A nanobody against the sulfur transfer subunit TusD

The surface covered by this nanobody lies on TusD, a sulfur transfer complex subunit from Candidatus Lokiarchaeota. It comprises an exposed strand edge near the C-terminus and the neighboring helices and loops, which face the binder's CDR2 and CDR3. All structures and outcomes here come from computation, not from measurements of binding.

Target sequence: MKIGFAVMTEFLKYQQIYSLLKLIEAAKAKNHQITGIFFFGTGVLNIKKGAHLGKSTKNIPLELENLHDIPKYACQTWADNYAIFPEDTIQGLEITGLGELSNITKESDKMIFFGAHA

Starting binder: QVQLQESGGGLVQAGGSLTLSCAVSGLTLSEAAVGWFRQAPGKEREFVAAIVWLYGIIYYTDSVKGRFTISRDNAKNTVFLQMNSLKPEDTAVYYCAALRTSGIFEINDEDDYQYWGQGTQVTVSS

The predicted pose of the binder on its target:
């Protein structure tokens, strides 16, 4: 099964972002293909390297960076809105446009969204 | 208090076109996704198309890609489904549905949709 993720939730909603990491882990354990993770809206805050809530939480940007086998993308417009430039992002992250989100949705049997209003 | 009202269903010949409308009230659409589902006689209800309102993210089931177009009118809080090149297998009751985009959701899973319209019949004759 091919699974895509669209993430609009930032890491200050820690439980939701922790659930993303757990879903990815579970999908890989079942040999599902992850087509990509697309960060949009406030979700682009998840891919700014060095961002961290505190010692009792996982370092979300680092955890995402460690997913070396999964394509990761962030929306150019929203990265600009938050002044996140390519040098500020985790490794393996491509700043791109909605065309890449469209490609992910086209290739995926399931699209899982992490909403912005939790 | 949230209401979804479908309209535009009817009888159409194969190869024809039909536009469905869904008027939404009582819901802040900038915080919602709106979709279309259909149920043919003797079959389970299936996803057709959806739009995440604020971002304009659109998803179609494979069988309608290139034939159906979902769109919105912000001024009227209305979602449209333009159905072209209709086939007899498109015959179904079409339902408008909505979900709030908070939390974790799967856009093509009917169980994640919280609000439902009454349905409108579309019949495609051969």
């Amino acid at each position: 099964m091919k699974i895509g993720f669209a993430v609009m939730t930032e890491f200050l909603k820690y439980q939701q972002i922790y659930s993303l990491l757990k879903l990815i882990e579970a999908a890989k354990a079942k040999n599902h293909q992850i087509t990509g993770i697309f960060f949009f809206g406030t979700g682009v805050l998840n891919i700014k390297k060095g961002a961290h809530l505190g010692k009792s939480t996982k370092n979300i940007p680092l955890e995402l960076e460690n997913l070396h086998d999964i394509p990761k993308y962030a929306c150019q417009t929203w990265a600009d809105n938050y002044a996140i430039f390519p040098e500020d992002t985790i490794q393996g992250l491509e700043i791109t446009g909605l065309g890449e989100l469209s490609n992910i949705t086209k290739e995926s049997d399931k699209m899982i969204f992490f909403g912005a209003h939790a | 208090q949230v209401q979804l009202q479908e309209s535009g269903g009817g009888l159409v010949q194969a190869g024809g076109s039909l536009t469905l409308s869904c008027a939404v009230s009582g819901l802040t659409l900038s915080e919602a996704a709106v979709g279309w589902f259909r149920q043919a006689p003797g079959k389970e209800r299936e996803f057709v198309a959806a739009i995440v309102w604020l971002y304009g993210i659109i998803y179609y089931t494979d069988s309608v890609k290139g034939r159906f177009t979902i769109s919105r009118d912000n001024a009227k809080n209305t979602v449209f489904l333009q159905m072209n090149s209709l086939k007899p297998e498109d015959t179904a009751v079409y339902y408008c549905a909505a979900l709030r985009t908070s939390g974790i959701f799967e856009i093509n899973d009917e169980d994640d949709y919280q609000y439902w319209g009454q349905g409108t019949q579309v019949t495609v004759s051969s």

Numbering is sequential along each chain, without antibody conventions. Mutated residues belong to the binder and the residues they touch to the target. Each variant is built on and compared with the working design, the best so far.

The first variant has tryptophan in place of Glu106, a CDR3 residue that forms a salt bridge with the target's Lys110. Carrying this mutation, the binder is predicted to attach more firmly. The indole lies against Ile3, Lys110, Met111 and Ile112, and covering this largely nonpolar patch probably outweighs the lost charge pair. The variant becomes the working design.

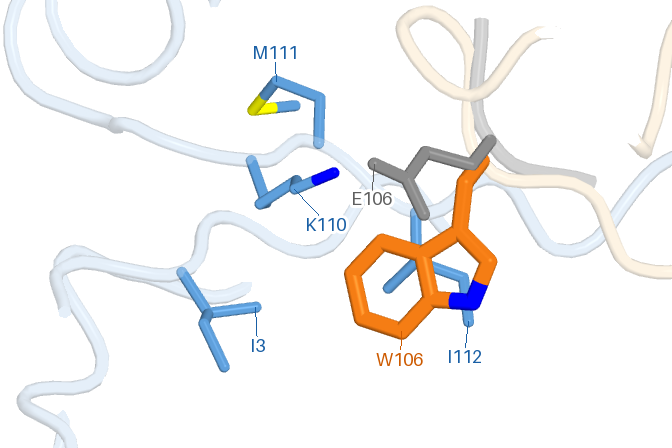
Tryptophan in place of Glu106 beside Ile3, Lys110, Met111 and Ile112, with the old side chain gray, the new one orange and target residues blue. The close-ups each come from a single predicted structure, whose polar contacts are dashed; a bond that most other predictions lack is treated as absent in the text.

Next come methionine in place of Tyr59, lysine in place of Thr101 and methionine in place of Trp106. Tyr59, in CDR2, touches Thr105 and Met111 and hydrogen-bonds to the backbone of Ser108 and Asp109; Thr101 only grazes Gly115 and Ala116. Under these mutations, predicted affinity hardly moves, and the working design stays. Met59 loses the hydrogen bonds, Lys101 remains peripheral, and Met106 keeps Lys110 and Ile112, perhaps enough nonpolar cover to serve.

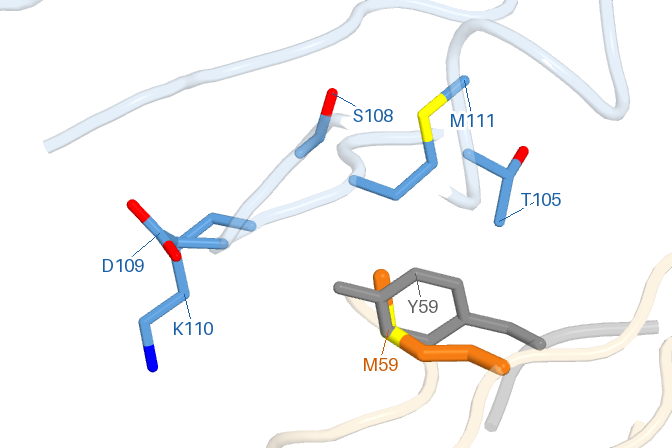
Methionine in place of Tyr59, near the target's Thr105, Ser108, Asp109 and Met111.

Another variant has glutamine in place of Trp106 and threonine in place of Ile104, which rests on Gln16, Ile112 and Phe114. The computed verdict is strongly destabilizing for binding. No reliable pose emerges, plausibly because both mutations bring polar groups to a hydrophobic face.

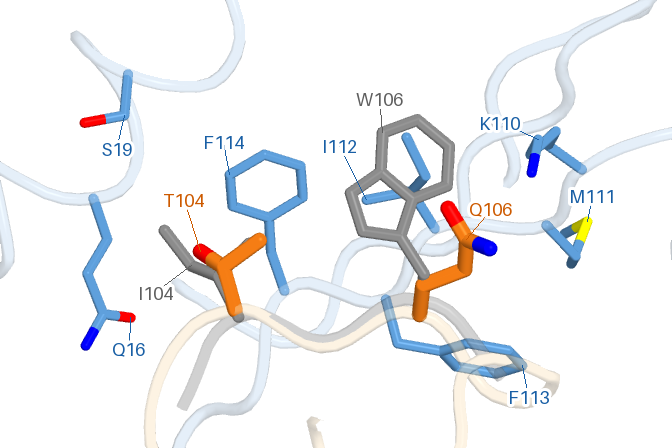
Glutamine in place of Trp106 and threonine in place of Ile104, near the target's Lys110, Ile112 and Phe114.

Histidine in place of Tyr59 puts a smaller ring beside the target's Thr105, Ser108, Asp109 and Met111. With it, the binder is expected to hold far more firmly. His59 hydrogen-bonds to the backbone of Thr105 and Asp109 and still touches Met111, while the binder's Ile58 gains a backbone hydrogen bond to Thr105. The shorter ring may let CDR2 settle closer to the helix end. His59 is carried forward.

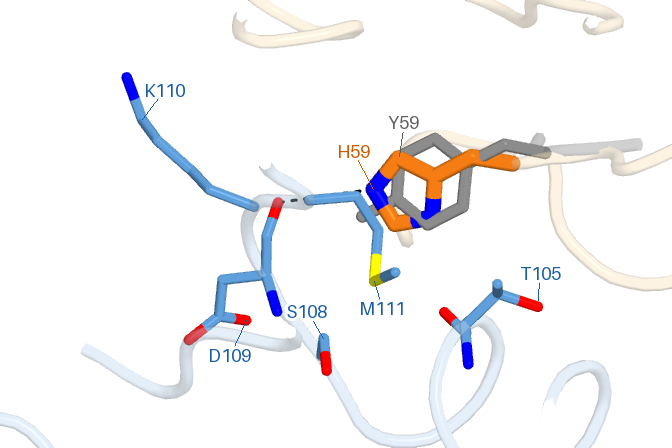
Histidine in place of Tyr59, among the target's Thr105, Ser108, Asp109 and Met111.

Lysine in place of His59, the residue bonded to Thr105 and Asp109, is paired with phenylalanine in place of Ile104, the contact for Ile112 and Phe114. Predicted affinity falls steeply. The binder shifts to another site, where Lys59 pairs with Glu63 and Phe104 meets Glu25 and Lys28. Disturbing two anchors apparently undoes the original fit.

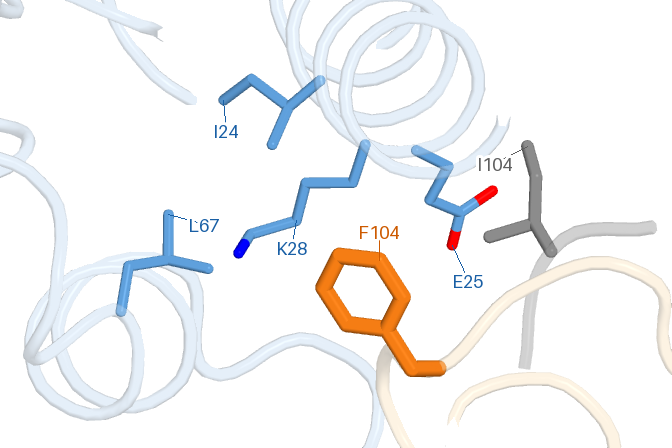
Phenylalanine in place of Ile104 near the target's Glu25 and Lys28, with the old binder laid onto the new pose.

Leucine in place of Ile104 merely moves a branch in the side chain touching Gln16, Ile112 and Phe114. The modelled effect is strongly destabilizing. Leu104 keeps Ile112 and Phe114 and loses only Gln16, which scarcely explains so large a drop. Isoleucine's exact shape, or its preference for an extended backbone, may matter.

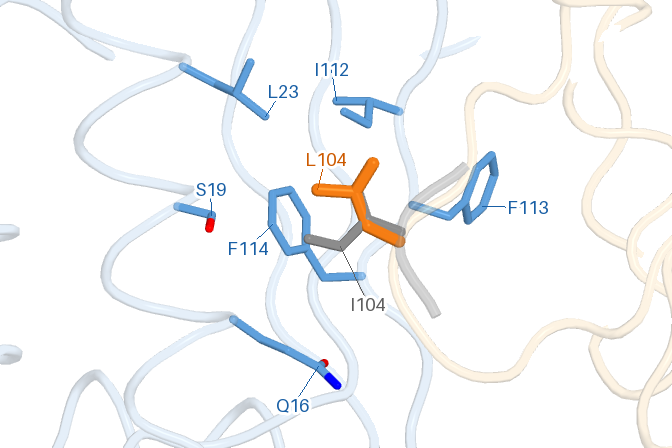
Leucine in place of Ile104, near the target's Gln16, Ile112 and Phe114.

The following variant has lysine in place of Ile58, whose backbone bonds to Thr105, and glutamine in place of Ile107, which pairs with the backbone of Met111 and touches Met111 and Phe113. So altered, the binder is predicted to attach far less firmly. It finds no dependable pose. A polar amide on Phe113 is a plausible cause, though the lysine may contribute.

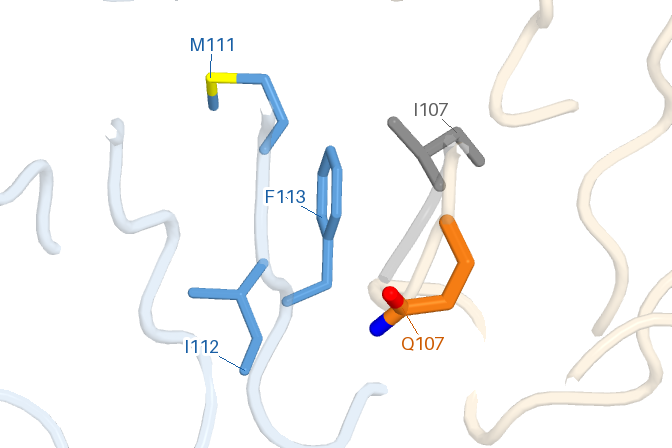
Glutamine in place of Ile107 near the target's Met111 and Phe113, with the variant laid onto the earlier pose.

Alanine in place of Ile58, which engages Thr105 through its backbone, comes with aspartate in place of the binder's Ser102, which brushes Gly115, Ala116 and His117. Under this pair, computed affinity moves upward. Ala58 preserves the hydrogen bond, and Asp102 lies against His117, possibly a favorable polar partner. Neither can be credited alone, and both enter the working design.

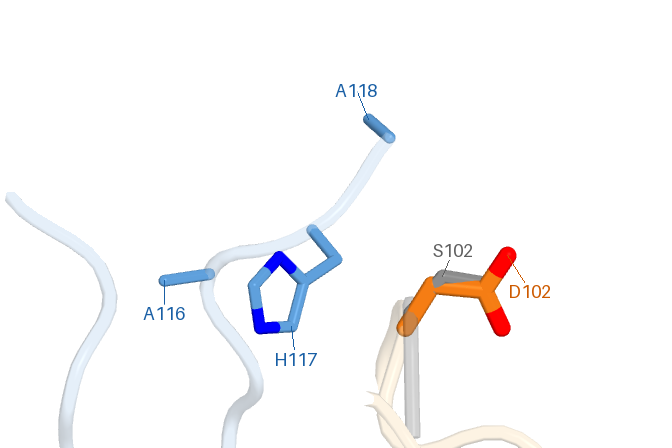
Aspartate in place of the binder's Ser102, beside the target's Ala116, His117 and Ala118.

Three aromatics follow: tyrosine in place of Ser30, phenylalanine in place of Gly103 and tryptophan in place of Ile104. Ser30, in CDR1, has no lasting contact, Gly103 bonds backbone to backbone with Gly115, and Ile104 touches Ile112 and Phe114. The prediction is destabilizing. Tyr30 stays unengaged, Phe103 meets Gln16, and Trp104 reaches additionally to Ser19 and Leu23. The Gly115 bond disappears, suggesting that bulk disturbs the strand pairing.

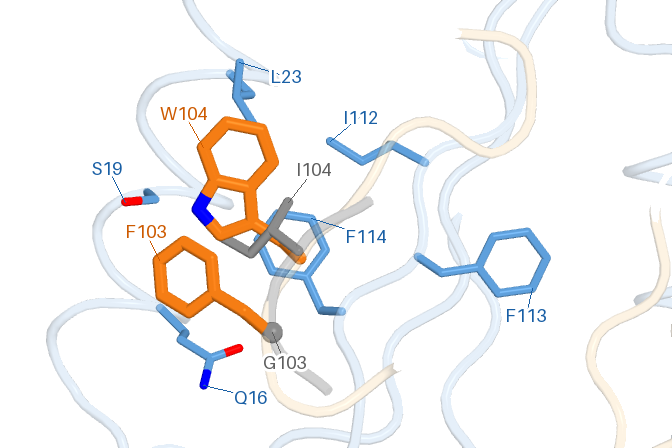
Tryptophan in place of Ile104 and phenylalanine in place of Gly103, near the target's Gln16, Ser19, Leu23 and Phe114.

Asparagine in place of Glu31 removes a charge from a CDR1 residue touching His117. The binder is expected to attach about as firmly as before. Asn31 touches Ala118 instead, an exchange at the rim that seems to matter little. The working design is unchanged.

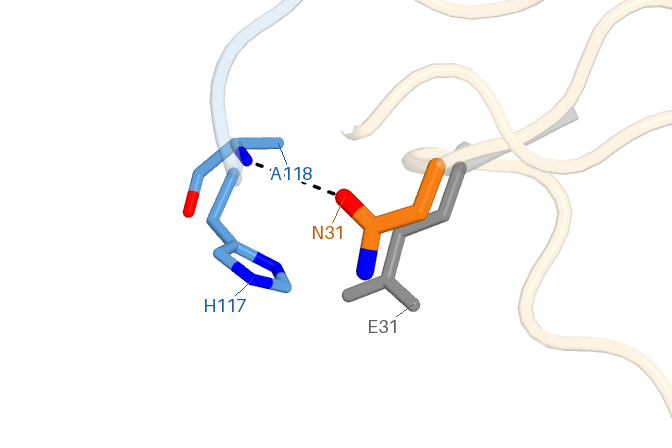
Asparagine in place of Glu31, near the target's His117 and Ala118.

In CDR2, a variant combines leucine in place of Val52, arginine in place of Leu54 and phenylalanine in place of Tyr55. Val52 touches Phe113, Leu54 has no stable partner, and Tyr55 lies on Met8 and Phe40. Predicted affinity rises. Leu52 adds Phe40, Arg54 rests on Trp78, and Phe55 adds Leu98. Together they probably cover this hydrophobic surface more fully, and all three are kept.

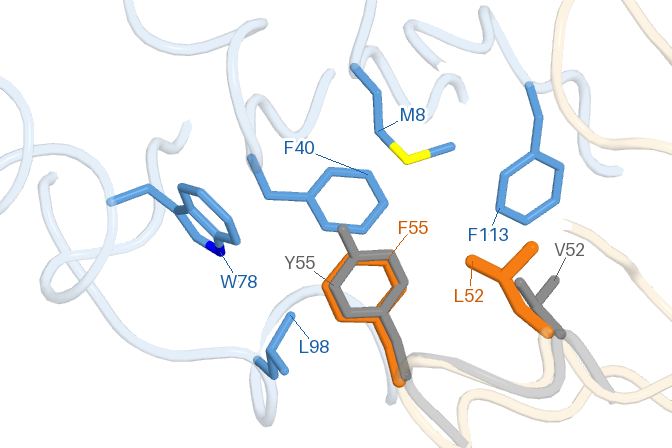
Phenylalanine in place of Tyr55 and leucine in place of Val52, with the target's Met8, Phe40, Leu98 and Phe113.

Arginine in place of Glu31, now without a steady partner, accompanies two reversions: isoleucine in place of Ala58 and tyrosine in place of His59, both at residues bonded to Thr105. The computed verdict is strongly destabilizing, with no trustworthy pose. Losing histidine probably contributes, but earlier designs dock with Ile58 and Tyr59, so the arginine may share responsibility.

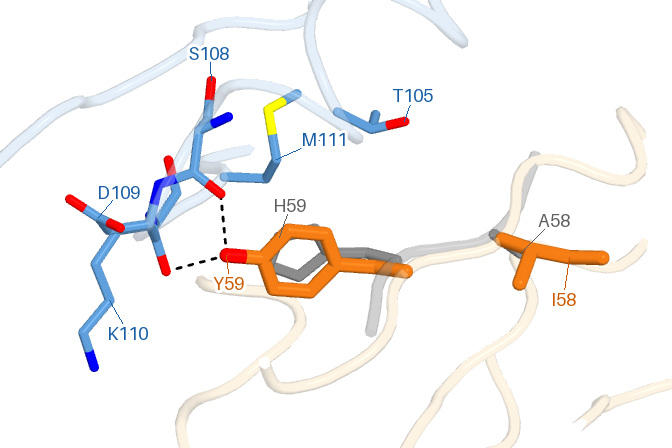
Tyrosine in place of His59 and isoleucine in place of Ala58, near the target's Thr105, Asp109 and Met111.

Arginine in place of Glu31 appears again, with asparagine in place of Phe55 and leucine in place of Gly103. Phe55 covers Met8, Phe40 and Leu98, while Gly103 bonds to Gly115. This binder is predicted to hold far less firmly, and its placement is uncertain. Lost aromatic packing and crowding at the strand are both plausible, but cannot be separated from the arginine's effect.

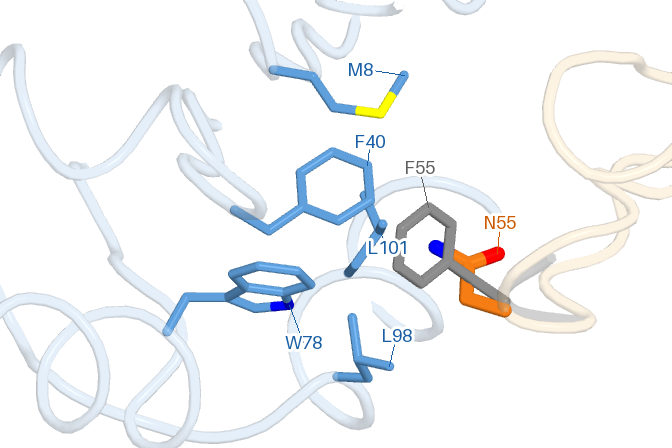
Asparagine in place of Phe55 near the target's Met8, Phe40 and Leu98, with the variant laid onto the earlier pose.

Lysine in place of Ile107 alters the residue that pairs with Met111 and sits on Phe113. Modelled affinity moves sharply downward, and no convincing pose remains. Burying a charge here is probably costly, in keeping with the earlier variant containing glutamine at this position.

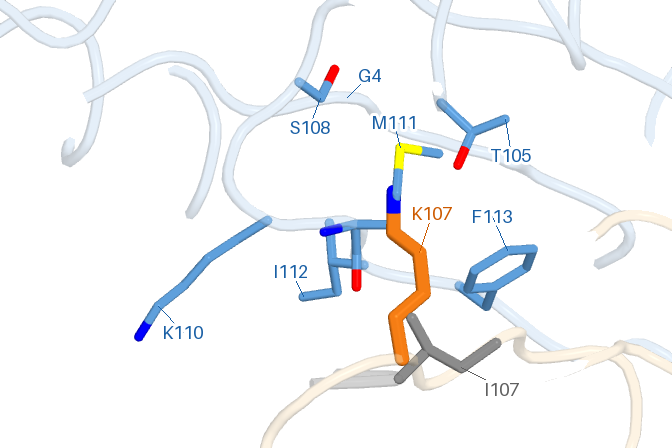
Lysine in place of Ile107 near the target's Met111 and Phe113, with the variant laid onto the earlier pose.

Proline in place of Thr101 changes a CDR3 residue that only skims Gly115 and Ala116. The predicted effect is strongly destabilizing. Pro101 has no persistent contact, and the binder's Leu52 loses Phe40 while its Ile107 gains packing on Met111. These small shifts explain little; proline may instead constrain the loop leading into the paired strand.

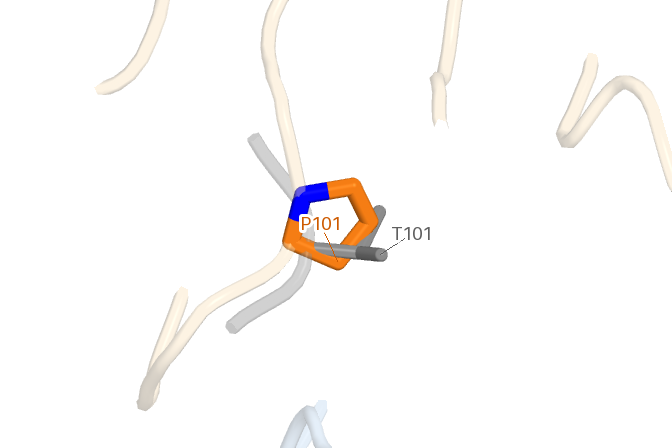
Proline in place of Thr101, with no target residue close enough to draw.

Another variant has phenylalanine in place of Leu52, proline in place of Arg54 and leucine in place of Phe55, residues that together cover Met8, Phe40, Trp78, Leu98 and Phe113. Carrying these, the binder is expected to attach less firmly. Phe52 keeps the same partners, but Pro54 leaves Trp78 and Leu55 leaves Met8, so reduced coverage is a likely reason.

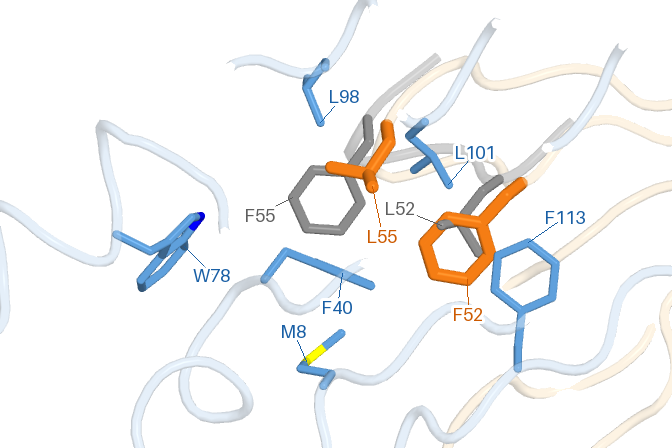
Leucine in place of Phe55 and phenylalanine in place of Leu52, near the target's Met8, Phe40, Trp78 and Phe113.

Leucine in place of Phe55, the ring over Met8, Phe40 and Leu98, is also combined with tryptophan in place of Ile57, which touches Leu101. Predicted affinity drops greatly. Leu55 again loses Met8, while Trp57 spreads over Leu98, Leu101, Thr105 and Phe113 and hydrogen-bonds to the target's Ser102. Yet the binder's Leu52 loses Phe113, and its Ala58 and His59 lose bonds to Thr105, as though the indole wedges CDR2 away.

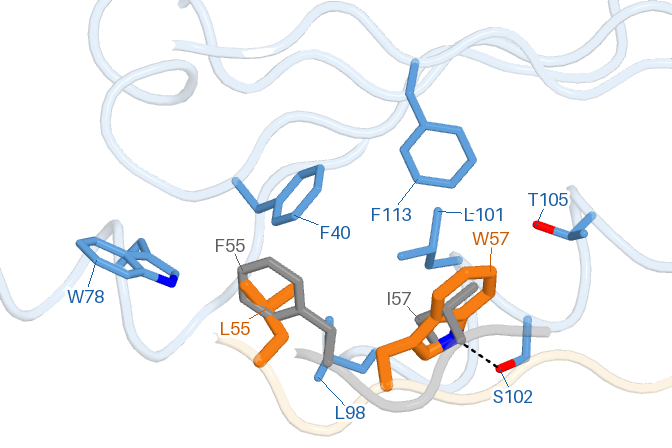
Tryptophan in place of Ile57 and leucine in place of Phe55, near the target's Phe40, Leu98, Leu101 and Thr105.

The best design overall carries Leu52, Arg54, Phe55, Ala58, His59, Asp102 and Trp106. Its interface is modelled with confidence, and it is predicted to bind far better than the starting nanobody.

Final binder: QVQLQESGGGLVQAGGSLTLSCAVSGLTLSEAAVGWFRQAPGKEREFVAAILWRFGIAHYTDSVKGRFTISRDNAKNTVFLQMNSLKPEDTAVYYCAALRTDGIFWINDEDDYQYWGQGTQVTVSS

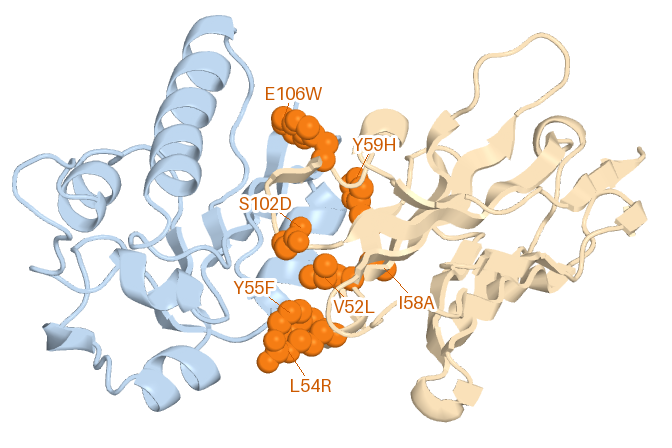
The final complex, with the target pale blue, the binder pale orange and side chains that differ from the start as orange spheres.

Against this target, the predictions favor a CDR3 that extends the sheet, with the binder's Gly103, Phe105 and Ile107 bonding to the backbone of the target's Gly115, Phe113 and Met111. They favor isoleucine specifically at binder position 104, a hydrophobic residue at 107, and a broad nonpolar side chain such as tryptophan at 106. In CDR2 they favor histidine at 59, against the target's Thr105 and Asp109, and Leu52, Arg54 and Phe55 as a group over its aromatic patch. Ala58 and Asp102 are supported only as a pair. The predictions argue against a charge at 107 and proline at 101 and, less directly, against bulk at 57 or 103, where added contacts come with the loss of backbone hydrogen bonds.